The target is a DUF167 domain-containing protein from unclassified Minwuia, possibly a single domain of it.

Target sequence: MLLHLHVSPGASRSRVEDWRTDPDGTQRLRVRVAAPPEKGKANRAVIRLLADVLNVAPRDIEVVRGEISRAKTVQIAGAEAELRRLLPPQPPSGAQ

Starting minibinder: SSRLERRFYRQQNALDDLLDEGPDPAELSRRVARLRRTFRRLARIAEPRYAAALGADVAYFEPWAEAYRRQ

Backbone model:
């Protein structure tokens, strides 16, 4: 499963938030992490948070795009339908 | 990380909160301008790849200010 994220490092605590539709129509799941902004630390914190939320191993999650950007894409191994049930529901494409 | 870097990321996080609340366009524009000023200070001392990543973070917020002004 590919998951498009907007990651906010340096938060007081790590959490998954809700979906945001950017002005270009791209939908990203908002994620906050307590880790500092250095790219390796924030990425490891994102992987740990999602692994906990999705009940998968950290090795099942890989950052495949946006390694040094807030706008990231992760690949997650597992049954997509099961994983999506553990996330906030994504709005329909083209929603306003 | 430096005090200026921490300020930059705090300003971004405050912008994300403001976007979630449905911001006044003038307030959004002022805060994006503030973020851009902090970026310019960081970019003078940052390694080029890092400066590019910081610039991309600012660029994320610019279209939001424009979109709200058009509504």
């Amino acid at each position: 499963m590919l998951l498009h994220l907007h990651v906010s490092p340096g938060a007081s605590r790590s959490r998954v938030e809700d979906w945001r539709t950017d002005p270009d129509g791209t939908q990203r799941l908002r994620v906050r992490v307590a880790a500092p902004p250095e790219k390796g630390k924030a990425n490891r914190a994102v992987i740990r948070l999602l692994a906990d939320v999705l009940n998968v191993a950290p090795r099942d999650i890989e950052v495949v795009r946006g390694e040094i950007s807030r706008a990231k894409t992760v690949q997650i191994a597992g049954a997509e339908a099961e994983l999506r049930r553990l996330l906030p529901p994504q709005p329909p494409s083209g929603a306003q | 990380s430096s005090r200026l870097e921490r300020r930059f990321y705090r300003q971004q996080n405050a912008l994300d909160d403001l976007l979630d609340e449905g911001p006044d366009p003038a307030e959004l524009s002022r805060r994006v301008a503030r973020l851009r000023r902090t970026f310019r200070r960081l970019a003078r001392i940052a390694e080029p790849r890092y400066a590019a990543a910081l610039g991309a973070d600012v660029a994320y917020f610019e279209p939001w200010a424009e979109a709200y002004r058009r509504q």

All structures and outcomes here are computed, so a prediction rather than an experiment decides how each candidate ranks.

## Candidate 1: positions 13 and 64

N13S with W64E ranks far lower than the starting design, which remains the working design. Asn13, in binder helix 1, hydrogen-bonds to the target's Arg70 and Pro9 backbone, while Trp64, in helix 3, covers target residues Arg20 through Pro23. Glutamate offers no comparable surface, but the candidate cannot be placed reliably and neither replacement is isolated.

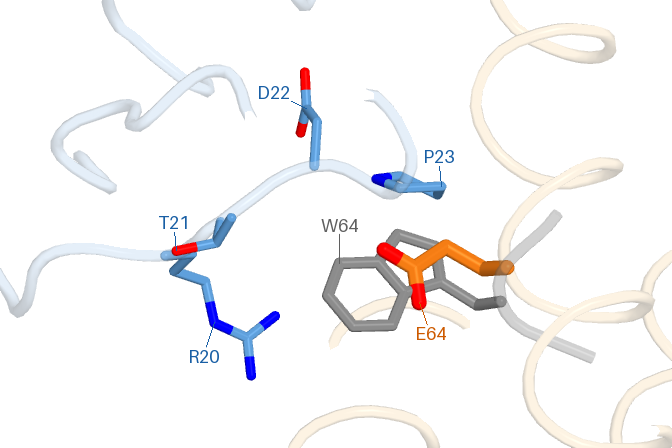
W64E beside target Arg20, Thr21, Asp22 and Pro23, with the old side chain gray, the new one orange and target residues blue. In every panel, a dashed line is a polar contact in that particular model; the text goes by what most predictions agree on, which may be fewer bonds.

## Candidate 2: positions 20, 49 and 67

D20K, R49M and A67I together are predicted to impair binding and are dropped. The binder's Asp20 forms salt bridges with target Arg20 and Arg30, which would probably repel a lysine. Binder Arg49 grazes target Ile68 and Ala67 rests on target Pro23, but the new binding geometry is too uncertain to judge their replacements.

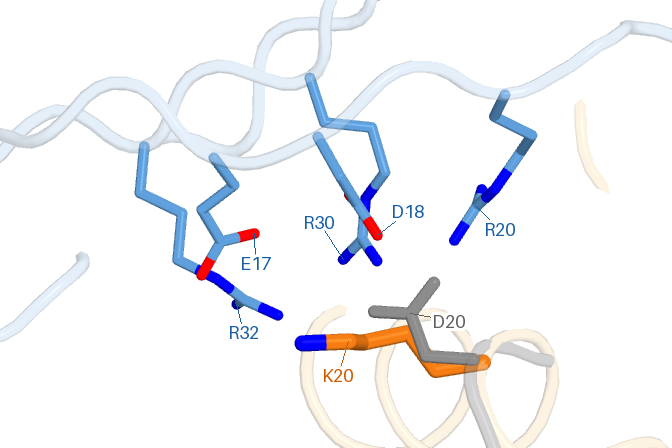
D20K near target Glu17, Arg20, Arg30 and Arg32.

## Candidate 3: positions 21 and 56

E21R with A56E ranks higher and becomes the working design. Binder position 21 makes no lasting contact with either side chain. In helix 3, the longer Glu56 reaches a hydrogen bond with target Ser69 that alanine cannot make, a plausible though untested source of the gain.

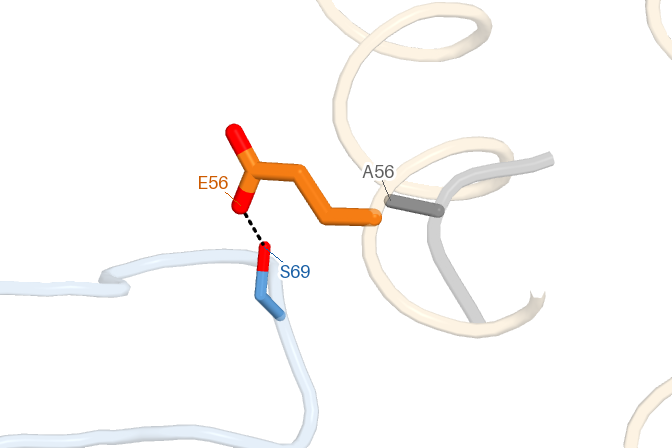
A56E beside target Ser69.

## Candidate 4: position 63

P63A alone brings a large predicted gain and is kept. Both side chains lie against target Pro23, and binder Tyr60 even loses its hydrogen bond to target Asp22, so the contacts do not explain the result. Alanine restores a backbone NH and may let helix 3 form more regularly.

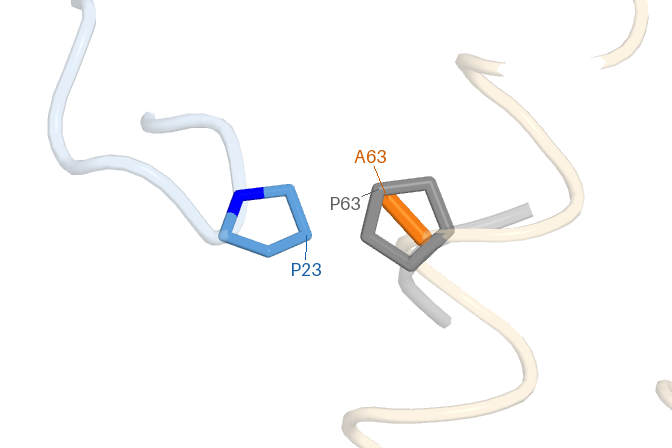
P63A beside target Pro23.

## Candidate 5: positions 6, 50 and 61

Q6, L50 and Y61 enter through R6Q, Y50L and F61Y, which are predicted to improve binding and carry forward. Where the binder's Arg6 had no stable partner, Gln6 hydrogen-bonds to target Glu38, and binder Tyr9 now meets Glu38 too. Leu50 has less contact with target Ile68 than tyrosine did, while Tyr61 begins to brush target His6 and Arg70. The new Glu38 contacts may outweigh losses elsewhere, including some at binder Asp16.

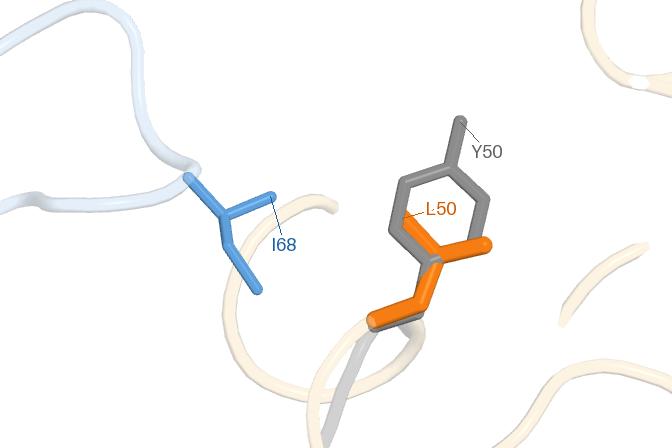
Y50L beside target Ile68.

## Candidate 6: positions 19 and 53

L19E with A53Q gives a large predicted loss and is discarded. Binder Leu19 only skims target Arg20, but Ala53 sits against target Ile68 and hydrogen-bonds through its backbone to Ser69. Such a close approach may leave no room for glutamine, although no dependable complex emerges to show this.

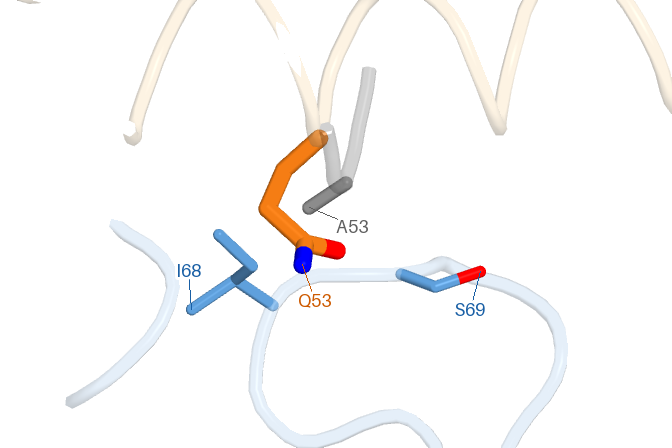
A53Q beside target Ile68 and Ser69.

## Candidate 7: positions 20 and 53

The pair D20L and A53R ranks far lower and is not kept. Leucine cannot preserve binder Asp20's salt bridges, now with target Arg20, Arg30 and Arg32, and arginine again adds bulk beside target Ile68. Either could explain why the candidate has no well-defined placement.

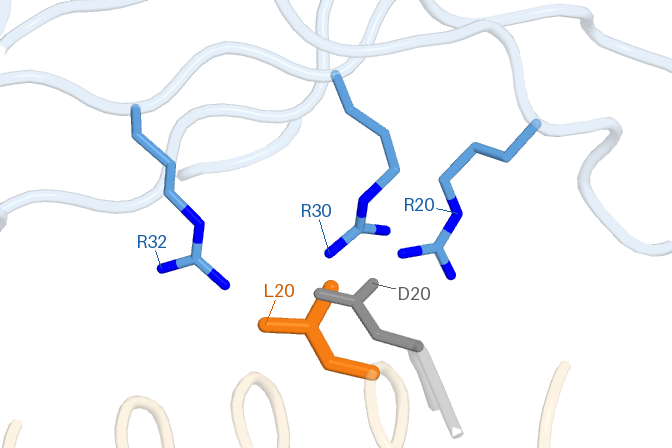
D20L near target Arg20, Arg30 and Arg32.

## Candidate 8: positions 19 and 49

L19D and R49D produce a predicted loss, leaving the working design unchanged. Like their predecessors, the aspartates only brush target Arg20 and Ile68, respectively, and Asp19 forms no salt bridge. Farther away, binder Ser1, Gln6 and Tyr9 all lose target Glu38, suggesting an unfavorable shift of helix 1.

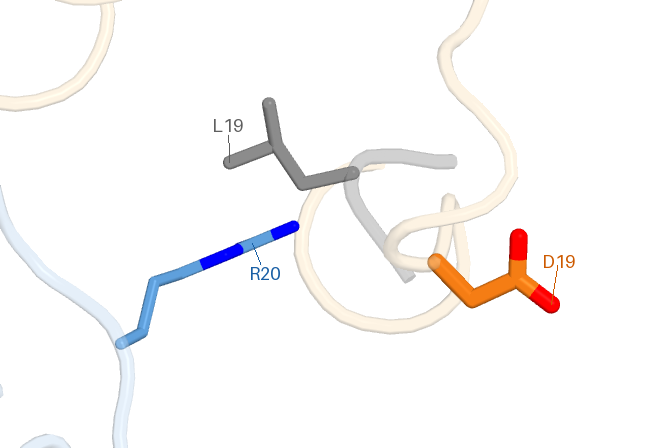
L19D beside target Arg20.

## Candidate 9: position 16

D16S is predicted to impair binding and is set aside. In helix 1, Asp16 hydrogen-bonds to target His6 and Ser8 and forms a salt bridge with Arg70. The shorter, neutral serine keeps none of these bonds, and the binder's Gln6 and Tyr9 lose target Glu38. Both the reach and the charge of aspartate appear useful.

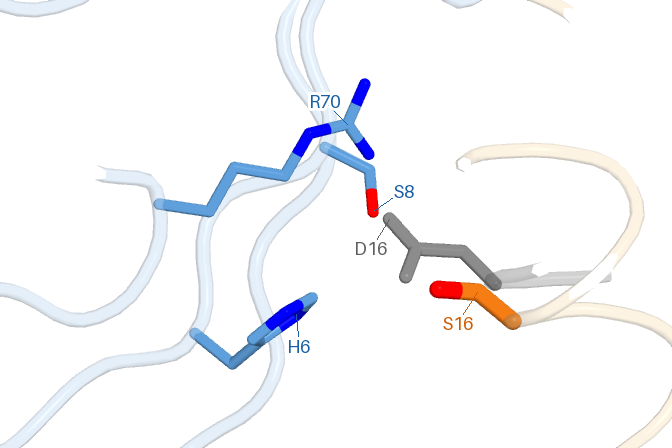
D16S near target His6, Ser8 and Arg70.

## Candidate 10: positions 9, 56 and 57

Combining Y9F, E56S and D57G gives a large predicted loss, and none is retained. Lacking the hydroxyl, binder Phe9 keeps target Pro37 but loses Glu38. Ser56 gives up the hydrogen bond to target Ser69, while Gly57 forfeits aspartate's contacts with Ser69 and Arg70, including a bond to the Arg70 backbone. Both helices lose contacts, so no single cause stands out.

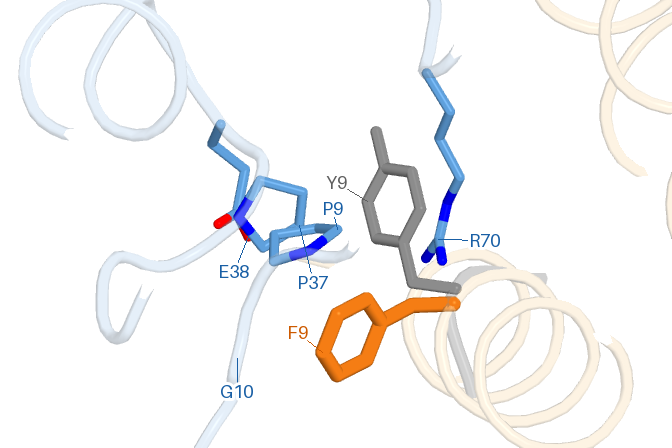
Y9F near target Pro37, Glu38 and Arg70.

## Candidate 11: positions 12 and 13

Q12A with N13A ranks higher and becomes the working design. Both helix 1 residues give up hydrogen bonds to target Arg70, though Ala12 still lies against it and Ala13 grazes it. Binder Tyr61 now settles against Arg70, perhaps given room by the smaller side chains, and alanine also favors helices. Asn13 thus looks dispensable, which casts suspicion on W64E in candidate 1.

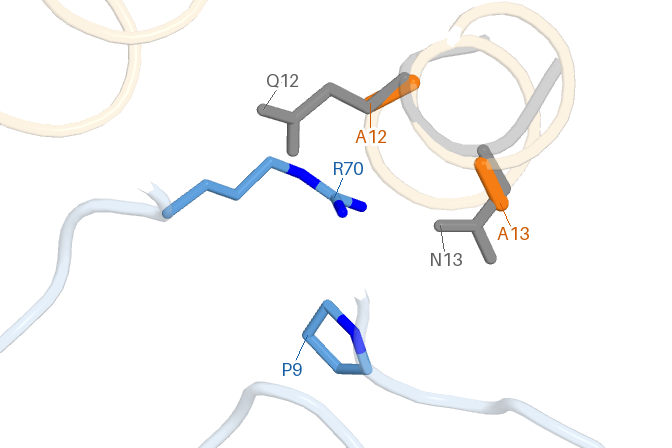
Q12A and N13A near target Pro9 and Arg70.

## Candidate 12: position 61

Y61T by itself ranks far lower, so tyrosine stays. Its ring lies against target Arg70, a common pairing of aromatic and arginine side chains. Short, branched threonine probably cannot supply that surface and suits a helix less well, and the modelled complex becomes uncertain.

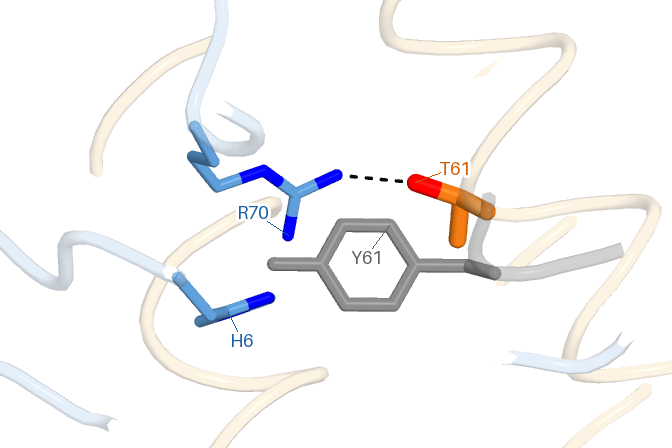
Y61T near target His6 and Arg70.

## Candidate 13: positions 5 and 9

E5M with Y9F is predicted to impair binding greatly and is dropped. Methionine removes the binder's Glu5 charge from beside target Glu38, which ought to ease repulsion, but finds no contact itself. Phe9 again holds only target Pro37, while binder Gln6 loses Glu38 and Ala12 loses target Arg70. The missing tyrosine hydroxyl is the likelier cause.

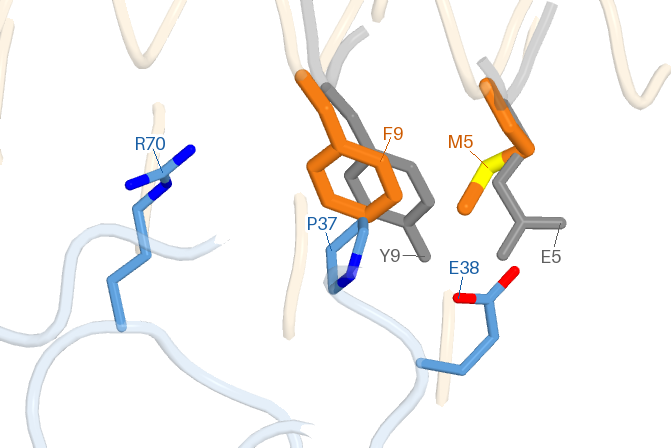
Y9F and E5M near target Pro37, Glu38 and Arg70.

## Candidate 14: position 16

A large predicted loss follows D16W, which is not adopted. Tryptophan removes the carboxylate that bonds to target Ser8 and Arg70, and the binder's position can no longer be determined with confidence. Since small serine also ranks lower, lost charge probably matters, with bulk adding to the cost.

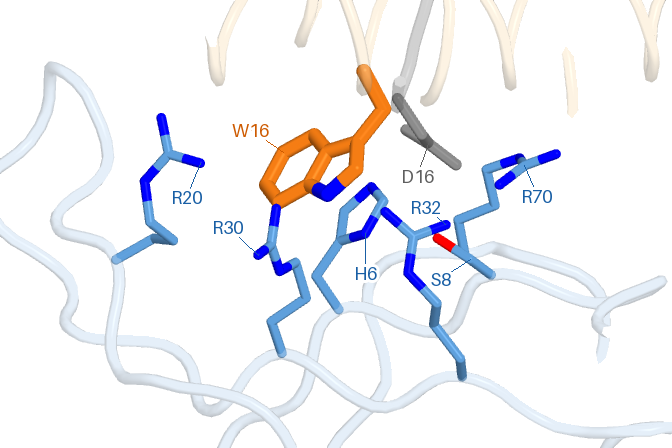
D16W among target His6, Ser8, Arg20, Arg30, Arg32 and Arg70.

## Candidate 15: positions 5 and 9

E5Q with Y9H ranks far lower, and the working design stands. The binder's Gln5 finds no partner, and His9, like phenylalanine, reaches target Pro37 but not Glu38. Binder Gln6 loses its Glu38 bond, and Trp64 slips off target Thr21 and Asp22. Tyrosine's full length seems important, although position 9 is never changed alone.

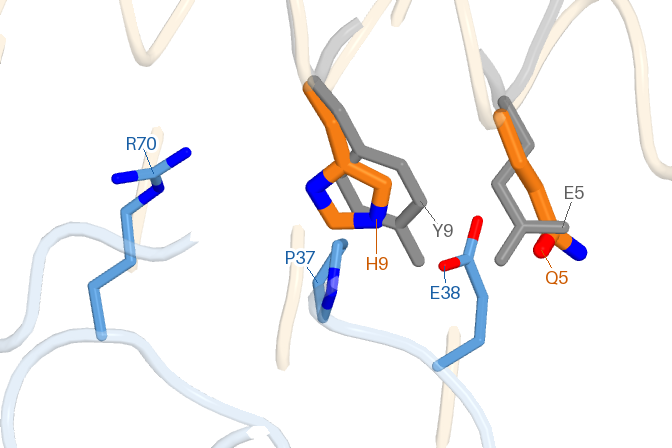
Y9H and E5Q near target Pro37, Glu38 and Arg70.

## Candidate 16: positions 6 and 20

Q6E and D20L yield a predicted loss and are left out. The binder's Glu6 loses glutamine's hydrogen bond to target Glu38, as expected between like charges. Leu20 rests against target Arg30 and removes a like charge near target Glu17, but this apparently does not offset the lost hydrogen bond and salt bridges.

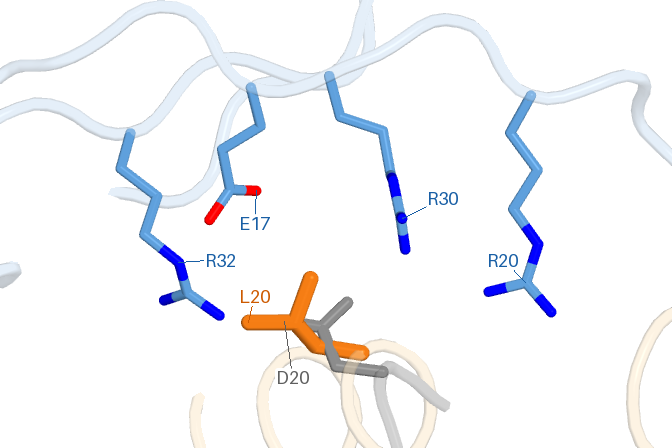
D20L near target Glu17, Arg20, Arg30 and Arg32.

## Candidate 17: positions 12, 50 and 61

A12L, L50K and Y61R together rank far lower and are discarded. Binder Ala12 and Tyr61 both touch target Arg70, so leucine may crowd it and a second arginine may repel it. Leu50 has only marginal contact with target Ile68. Without a trustworthy structure, these explanations remain tentative.

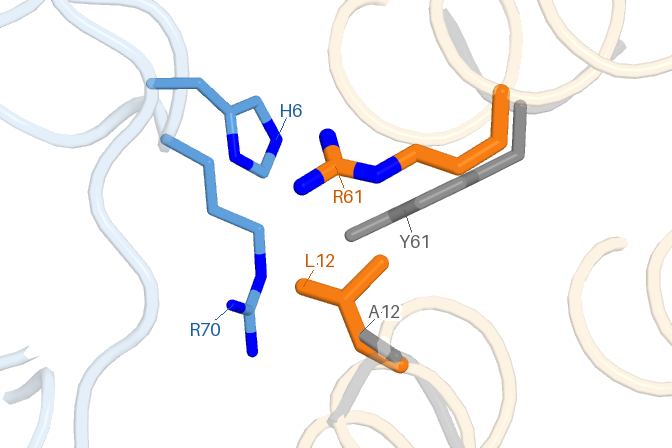
Y61R and A12L near target His6 and Arg70, with the candidate laid onto the working design's pose.

## The resulting design

Candidate 11 is the best overall, ranking far higher than the start with a confidently predicted interface. It carries R6Q, Q12A, N13A, E21R, Y50L, A56E, F61Y and P63A.

Final sequence: SSRLEQRFYRQAAALDDLLDRGPDPAELSRRVARLRRTFRRLARIAEPRLAAALGEDVAYYEAWAEAYRRQ

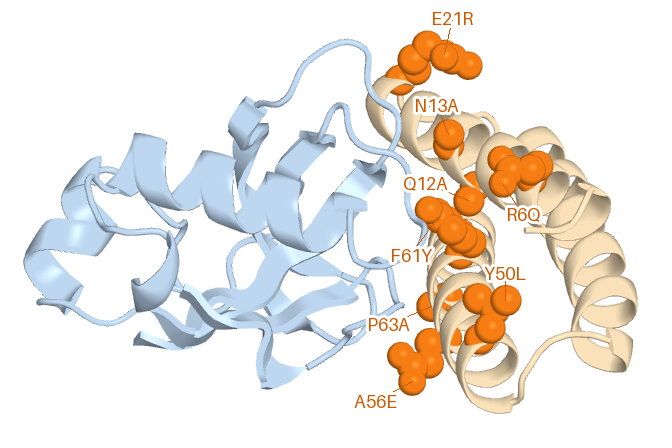
The final complex, with the target pale blue, the binder pale orange and side chains that differ from the start as orange spheres.

## What the target wants

The predictions favor acidic side chains along binder helix 1: Asp16 for target Ser8 and Arg70, Asp17 for Arg32, and Asp20 for Arg20, Arg30 and Arg32. Near target Pro37 and Glu38, they favor binder Tyr9 and a neutral hydrogen-bond donor, Gln6. Alanines suit binder positions 12 and 13.

In helix 3, the favored design uses aromatic rings, with Tyr61 against target Arg70, Tyr60 against His6 and Asp22, and Trp64 across Arg20 through Pro23. Binder Glu56 and Asp57 hydrogen-bond to target Ser69 and the Arg70 backbone. Small alanines face target Ile68 from position 53 and Pro23 from positions 63 and 67.

The clearest things to avoid, each tested alone, are serine or tryptophan at binder position 16, threonine at 61 and proline at 63. Combined replacements also argue, less firmly, against bulk at 53, shorter rings at 9, glutamate at 64, and losing the negative charge at 20.